Scientist: What surface does this nanobody cover on its target, a BPSL0067 family protein from Oxalobacteraceae?

The target sequence is: MEYRYHGDMNQLQGHDPVGTGECVALVQAYAKAPRTVYWRPGKHVIDTSYIAPGTAIATFSSPAASFQPTHGNHAALFMYAGPKDPISHQAKYIVVMDQWKGRRVRSRRIDYYSPEAAKAKRILDSDNAAAFYVIR

The starting nanobody is: QVQLVESGGGLVQAEGSLRLSCLVSGDDIEKYEMGWYRQAPGKQREFVARILDERYIKYADSVRGRFTISKDNSKKTLYLQMGSLQPEDTAVYYCRLDSRRDYWGQGTQVTVSS

Predicted structure:
């Protein structure tokens, strides 16, 4: 089961924070995602040809396959993917609607980084399109 | 150190036009929402327009159709093209960068005379 906000994404932009103001609260309030203990990784976002706007996505710790609400992990509502790389067919970036520690709901672009580049540049999963999966 | 510097404000007659600029130093702007806000004397700061990219632009109802927001990522500059200006548009206009931190410019005064 995937979780999705079915409303107008443009109407979310600039709204006051919901719930605790943390990233998790946004997807729980609007996409009706359950408690994080029940979250499991679904489709890998940058490899998927179509994801409906409003779909709840998150980063997951690879070894545990669970969401850890720690620094570097994130949850958001998917808006759209950027252009696909012509060889890998992976999205070069994604655009999400999220909220951050009591800030207003806002959109941002999250770029793709290879494992080597992410390690070299110390890119957190929350800042790497490659780390996001659809929440199921 | 991230800094936002607005320019292009001034005095203009009603129905006139102005173009505001906001130059950002110390960060890239491509990945983040930027916006314009304004504050008239005795009023709370209010939203004017915001942009992430050309697909996602939002305007306050009071300025829709008269103002155009745009962002030039290579020049690290946010613009606000203001047309059909009215005296109620008189305010200090602030640029905002909504990255991991909330950055604001010092503001530029726009005064619309009748």
């Amino acid at each position: 089961m995937e979780y999705r906000y079915h409303g107008d994404m443009n109407q979310l932009q600039g709204h006051d924070p919901v719930g605790t103001g943390e990233c998790v609260a946004l997807v729980q309030a609007y996409a009706k995602a359950p408690r994080t203990v029940y979250w499991r990784p679904g489709k890998h976002v940058i490899d998927t040809s179509y994801i409906a706007p409003g779909t709840a996505i998150a980063t997951f710790s690879s070894p545990a396959a669970s969401f850890q609400p720690t620094h570097g992990n994130h949850a958001a509502l998917f808006m759209y993917a950027g252009p696909k790389d012509p060889i890998s067919h992976q999205a070069k970036y994604i655009v999400v609607m999220d909220q951050w520690k009591g800030r207003r709901v806002r959109s941002r672009r999250i770029d793709y980084y290879s494992p080597e580049a992410a390690k070299a540049k110390r890119i957190l999963d929350s800042d790497n399109a490659a780390a996001f999966y659809v929440i199921r | 150190q991230v800094q936002l510097v607005e320019s292009g404000g001034g005095l203009v007659q009603a129905e006139g036009s102005l173009r505001l600029s906001c130059l950002v130093s110390g960060d890239d702007i491509e990945k983040y929402e930027m916006g314009w806000y304004r504050q008239a004397p005795g009023k709370q700061r209010e939203f004017v327009a915001r942009i992430l990219d050309e697909r996602y632009i939002k305007y306050a109802d009071s300025v829709r159709g008269r103002f155009t927001i745009s962002k030039d990522n290579s020049k690290k500059t946010l613009y606000l093209q203001m047309g059909s200006l009215q005296p109620e548009d008189t305010a200090v206009y602030y640029c905002r960068l909504d990255s991991r931190r909330d950055y604001w410019g010092q503001g530029t005064q726009v005064t619309v005379s009748s």

Colleague: It covers strands bearing the target's Met79, Tyr80, Val95, Met97 and Arg106 through Arg109, with helical Met9 and Asn10 and loop residues Gln13 and Arg103 alongside. Numbering is sequential along each chain, with no antibody scheme. All structures and outcomes here are model predictions, untested by experiment.

Scientist: What happens with lysine 31 to arginine in the binder's CDR1, plus arginine 50 to lysine in CDR2?

Colleague: That variant ranks far worse than the start, which remains the running best. Originally, Lys31 lies against the target's Arg109, their backbones hydrogen bonded, and Arg50 rests on the target's Gln13. Both mutations keep the charge, but no reliable binding arrangement emerges, and their effects can't be separated.

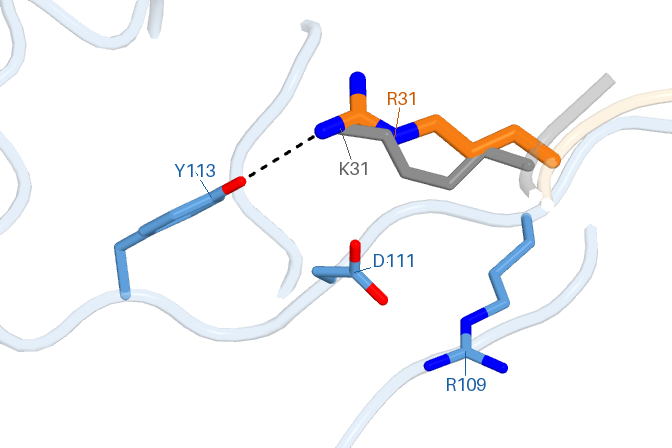
Lysine 31 to arginine is shown with the old side chain in gray, the new in orange, and target residues Arg109, Asp111 and Tyr113 in blue. These views use one predicted model apiece and draw its polar contacts as dashes; the text counts only contacts that most of the models share.

Scientist: And lysine 31 to arginine with tyrosine 56 to phenylalanine in CDR2?

Colleague: This is predicted to improve binding greatly, and both mutations enter the running best. Arg31 keeps the backbone bond and adds a salt bridge to the target's Asp111. Tyr56 touched the target's Asn10, Met79 and Tyr80, while Phe56 also reaches Met9, Gln13, Met97 and Ser107. Losing the hydroxyl may let the ring settle among the methionines, though this variant alone can't divide the credit.

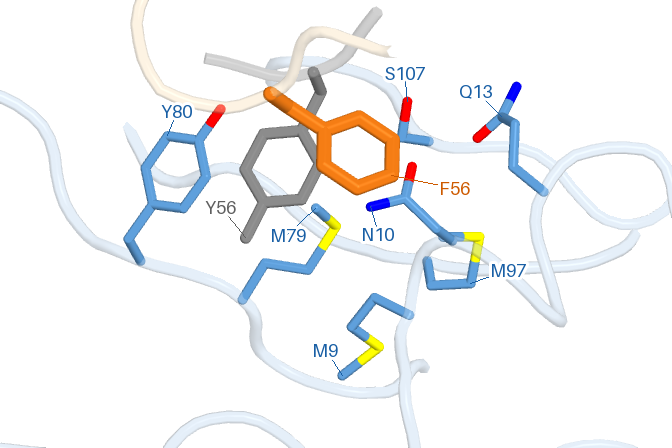
Tyrosine 56 to phenylalanine appears among target residues Met9, Asn10, Gln13, Met79, Tyr80, Met97 and Ser107.

Scientist: From there, what about arginine 50 to serine and aspartate 53 to valine, both in CDR2?

Colleague: The pair ranks far worse. In the running best, Arg50 hydrogen bonds to the target's Asn10, and Asp53 to its Tyr80. Serine is probably too short to substitute, and valine's side chain can't hydrogen bond, but the variant's placement is too uncertain to check.

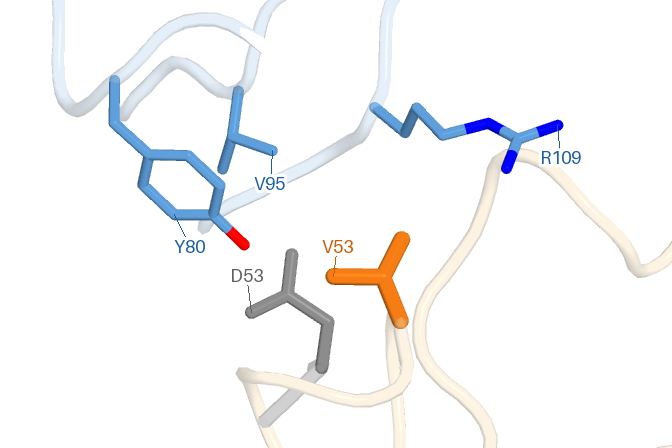
Aspartate 53 to valine is drawn with the target's Tyr80, Val95 and Arg109.

Scientist: How does arginine 50 to lysine fare alone?

Colleague: It is predicted to impair binding severely, and yields no dependable pose. Positive charge is apparently not enough here. Arginine's broad guanidinium group may be needed to bond with the target's Asn10 while lying against Gln13.

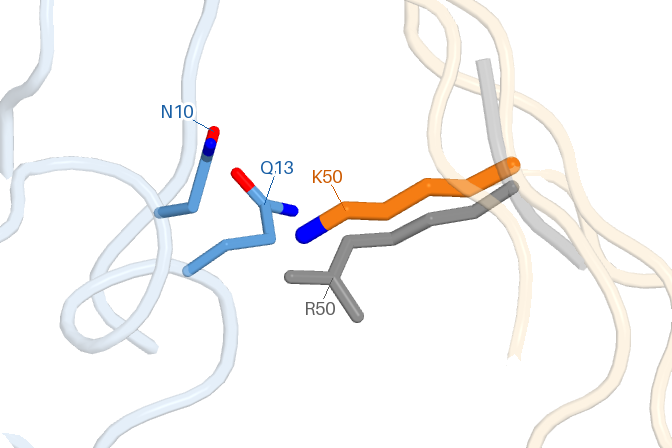
Arginine 50 to lysine is shown beside the target's Asn10 and Gln13.

Scientist: What about leucine 52 to phenylalanine with phenylalanine 56 to tyrosine, in CDR2?

Colleague: That ranks far worse. Phe52 meets the same target residues as leucine did, Val95, Ser107 and Arg108, but Tyr56 loses the target's Met9, Gln13, Met97 and Ser107. Nearby, the binder's Arg55 also loses its hydrogen bond to the backbone of the target's Ala81. The contacts point toward position 56 without clearing position 52.

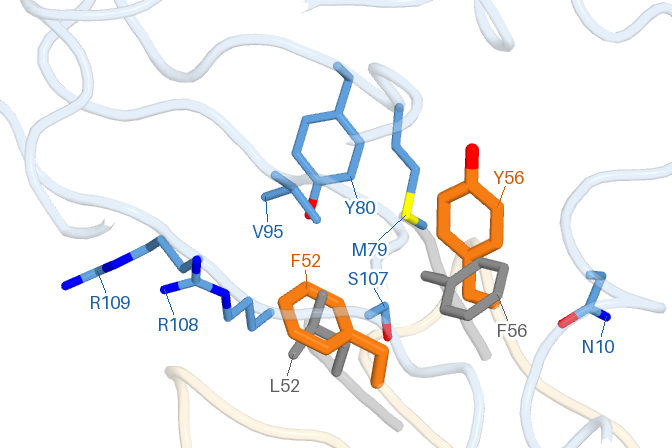
Leucine 52 to phenylalanine and phenylalanine 56 to tyrosine appear with target residues including Asn10, Met79, Val95 and Arg108.

Scientist: Suppose we pair aspartate 53 to asparagine with phenylalanine 56 to glutamine?

Colleague: Predicted binding is much impaired, and the nanobody can't be placed with confidence. Glutamine may be a poor replacement for an aromatic ring among the target's methionines, and removing the charge at 53 could weaken the bond to the target's Tyr80.

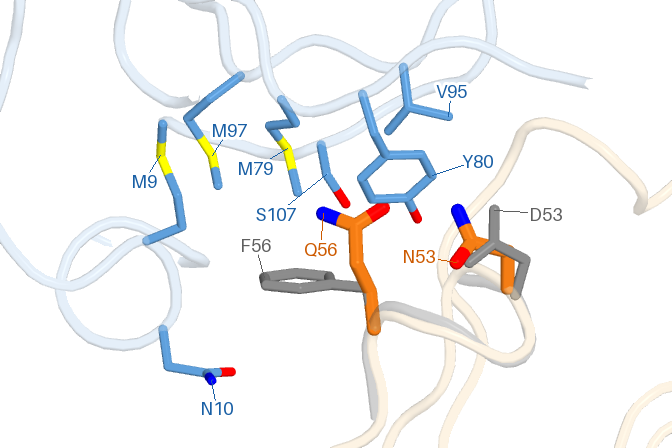
Aspartate 53 to asparagine and phenylalanine 56 to glutamine are laid onto the earlier design's pose, near target residues including Met79, Tyr80 and Met97.

Scientist: What do glutamate 30 to arginine in CDR1 and leucine 52 to arginine do?

Colleague: Together they rank far worse, leaving no trustworthy complex. Glu30 had a salt bridge with the target's Arg109, and Leu52 sat against its Val95 and Arg108. Adding positive charges beside those arginines plausibly causes repulsion.

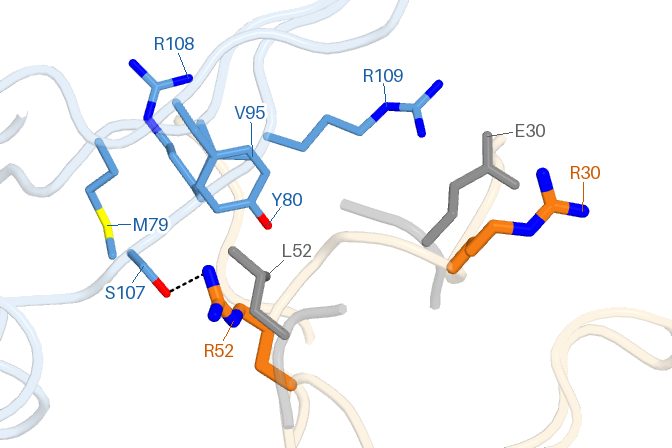
Glutamate 30 to arginine and leucine 52 to arginine are shown with target residues including Val95, Arg108 and Arg109.

Scientist: In CDR3, how about aspartate 98 to glutamine?

Colleague: The variant ranks far worse. Asp98 made a backbone hydrogen bond with the target's Arg106, whereas Gln98 only grazes that residue and Gln13. The binder's Ser99 and Arg100 also lose their backbone bonds to the target's Arg103. A short acidic side chain may hold this loop against the basic patch.

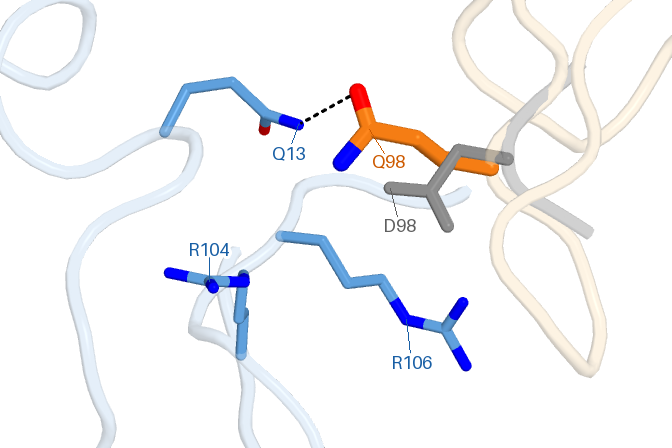
Aspartate 98 to glutamine appears with the target's Gln13, Arg104 and Arg106.

Scientist: And aspartate 53 to methionine with phenylalanine 56 to tryptophan?

Colleague: These are expected to impair binding heavily, and the pose is unresolved. Methionine gives up the carboxylate that can bond to the target's Tyr80, while tryptophan may be too bulky for phenylalanine's space. Either could be responsible.

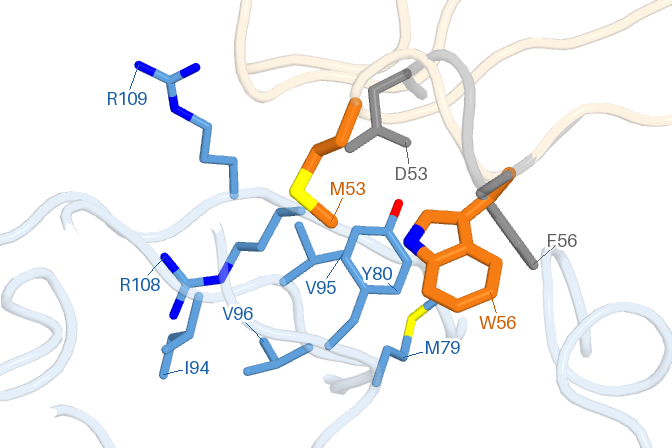
Aspartate 53 to methionine and phenylalanine 56 to tryptophan are overlaid on the earlier design's pose, with target residues including Met79, Tyr80 and Val95.

Scientist: What comes of tyrosine 32 to histidine in CDR1?

Colleague: It ranks better and joins the running best. Tyr32 only brushed the target's Arg106, and His32 has no consistent contact with the target, so the contacts don't explain the gain.

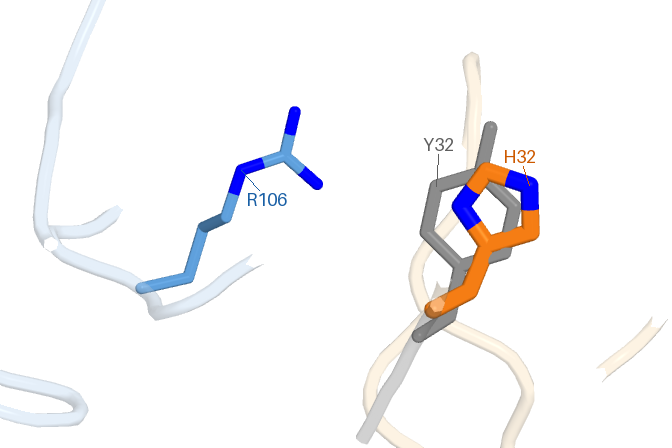
Tyrosine 32 to histidine is drawn with the target's Arg106.

Scientist: With that in place, what about phenylalanine 56 to leucine?

Colleague: It ranks worse. Phe56 touches the target's Met9, Asn10, Gln13, Met79, Met97 and Ser107, of which leucine keeps only Met79. Leucine is hydrophobic too, but seems too small to fill the site.

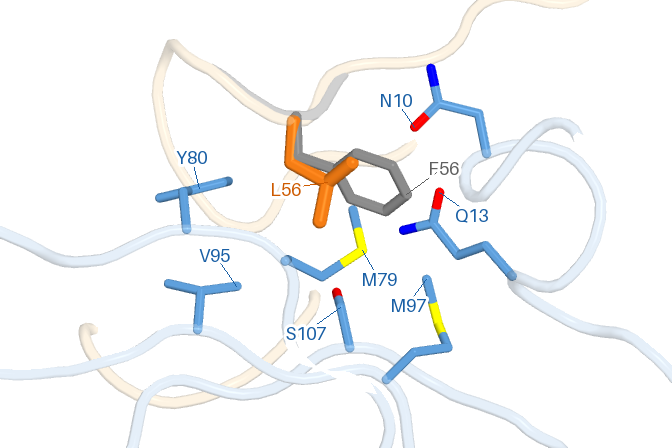
Phenylalanine 56 to leucine appears among target residues including Asn10, Gln13, Met79 and Met97.

Scientist: How about phenylalanine 56 to tyrosine, together with arginine 101 to serine in CDR3?

Colleague: A large impairment of binding is predicted, with no clear docking position. Arg101 made only a glancing contact with the target's Arg103, so I suspect the well-packed position 56, although this pair doesn't isolate it.

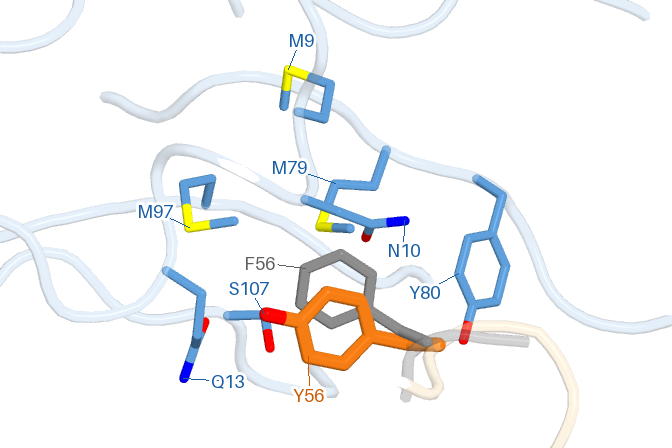
Phenylalanine 56 to tyrosine is shown with target residues including Met9, Met79, Tyr80 and Met97.

Scientist: And arginine 31 to asparagine with leucine 52 to isoleucine?

Colleague: That ranks far worse, with no reliable structure to inspect. Asparagine can't form Arg31's salt bridge to the target's Asp111. Isoleucine branches closer to the backbone than leucine and might fit less well against the target's Val95, Ser107 and Arg108.

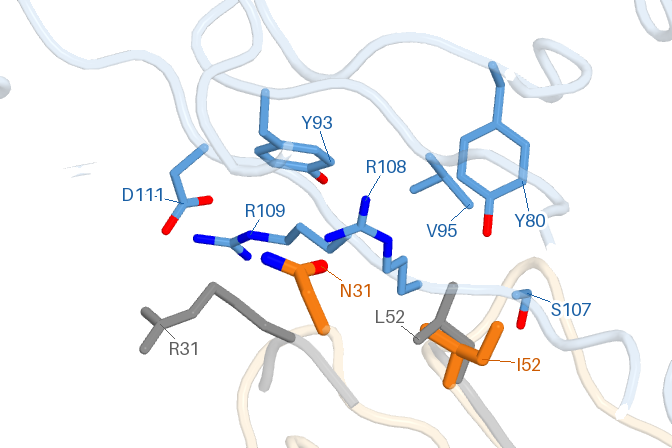
Arginine 31 to asparagine and leucine 52 to isoleucine are placed on the earlier design's pose, beside target residues including Val95, Arg109 and Asp111.

Scientist: What does phenylalanine 56 to tyrosine do by itself?

Colleague: Alone, it ranks far worse. Tyr56 gains a hydrogen bond to the target's Asn10 but loses Met9, Gln13 and Met97, and the binder's Leu52 parts from the target's Ser107. This isolates the hydroxyl, whose new bond apparently can't repay the lost packing.

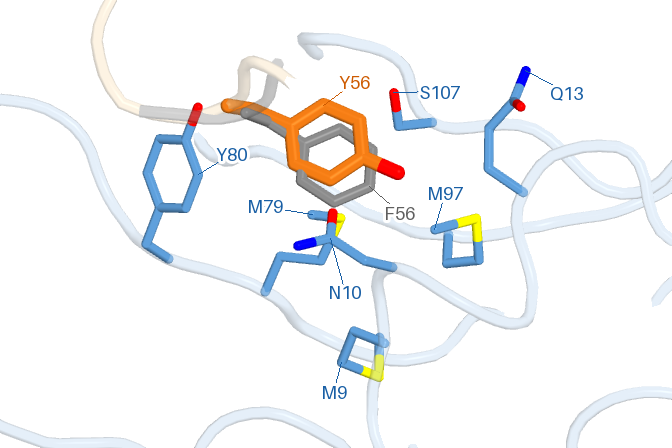
Phenylalanine 56 to tyrosine is drawn among target residues including Met9, Asn10, Gln13, Met97 and Ser107.

Scientist: What about aspartate 53 to glutamate with arginine 101 to glutamate?

Colleague: Modelled binding is sharply impaired, and no convincing pose results. The longer acid at 53 may misalign the bond to the target's Tyr80, but the charge reversal at 101 could also contribute.

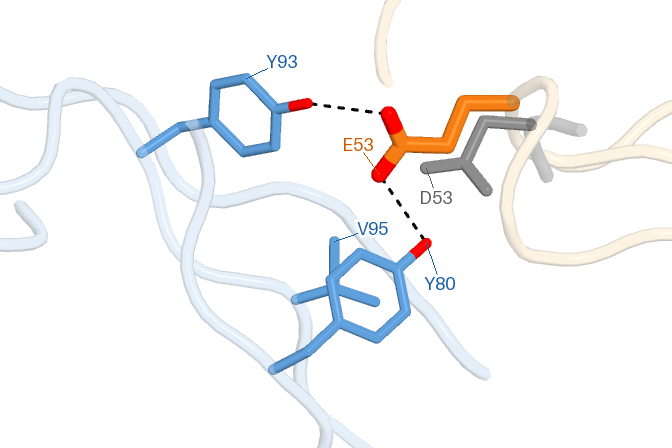
Aspartate 53 to glutamate appears with the target's Tyr80, Tyr93 and Val95.

Scientist: Which design is best overall?

Colleague: The one carrying lysine 31 to arginine, tyrosine 32 to histidine and tyrosine 56 to phenylalanine. It ranks far better than the start, and its interface is predicted with confidence.

Its sequence is: QVQLVESGGGLVQAEGSLRLSCLVSGDDIERHEMGWYRQAPGKQREFVARILDERFIKYADSVRGRFTISKDNSKKTLYLQMGSLQPEDTAVYYCRLDSRRDYWGQGTQVTVSS

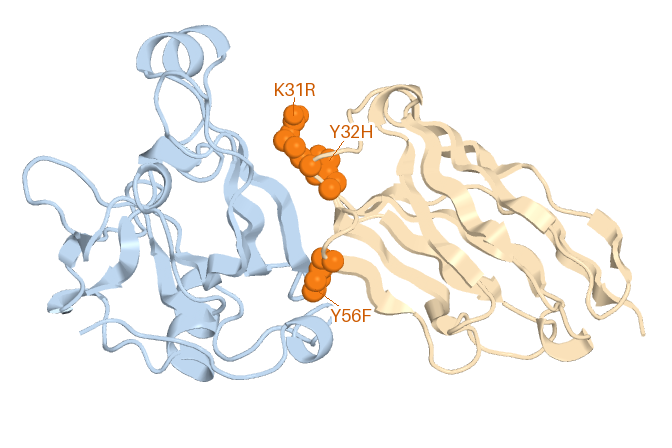
The whole final complex shows the target in pale blue and the binder in pale orange, with side chains that differ from the start as orange spheres.

Scientist: So what does this target want from a binder?

Colleague: The predictions favor a plain aromatic ring at binder position 56, set among the target's methionines. They also favor arginine at 50, near the target's Asn10 and Gln13, and aspartate at 98, which in the final design forms salt bridges with the target's Arg103 and Arg106. Histidine is preferred to tyrosine at 32, for unclear reasons. Single mutations support each of these choices.

Paired mutations give less certain support to Glu30 and Arg31 opposite the target's Arg109 and Asp111, Leu52 against its Val95, and Asp53 bonded to its Tyr80. The binder's Glu33 hydrogen bonds to the target's Gln13 and Ser107, but no variant probes it.

The predictions argue against tyrosine or leucine at 56, lysine at 50, glutamine at 98, and probably positive charge at 30 or 52. On this surface, keeping a side chain's charge or hydrophobicity seems insufficient unless its shape fits too.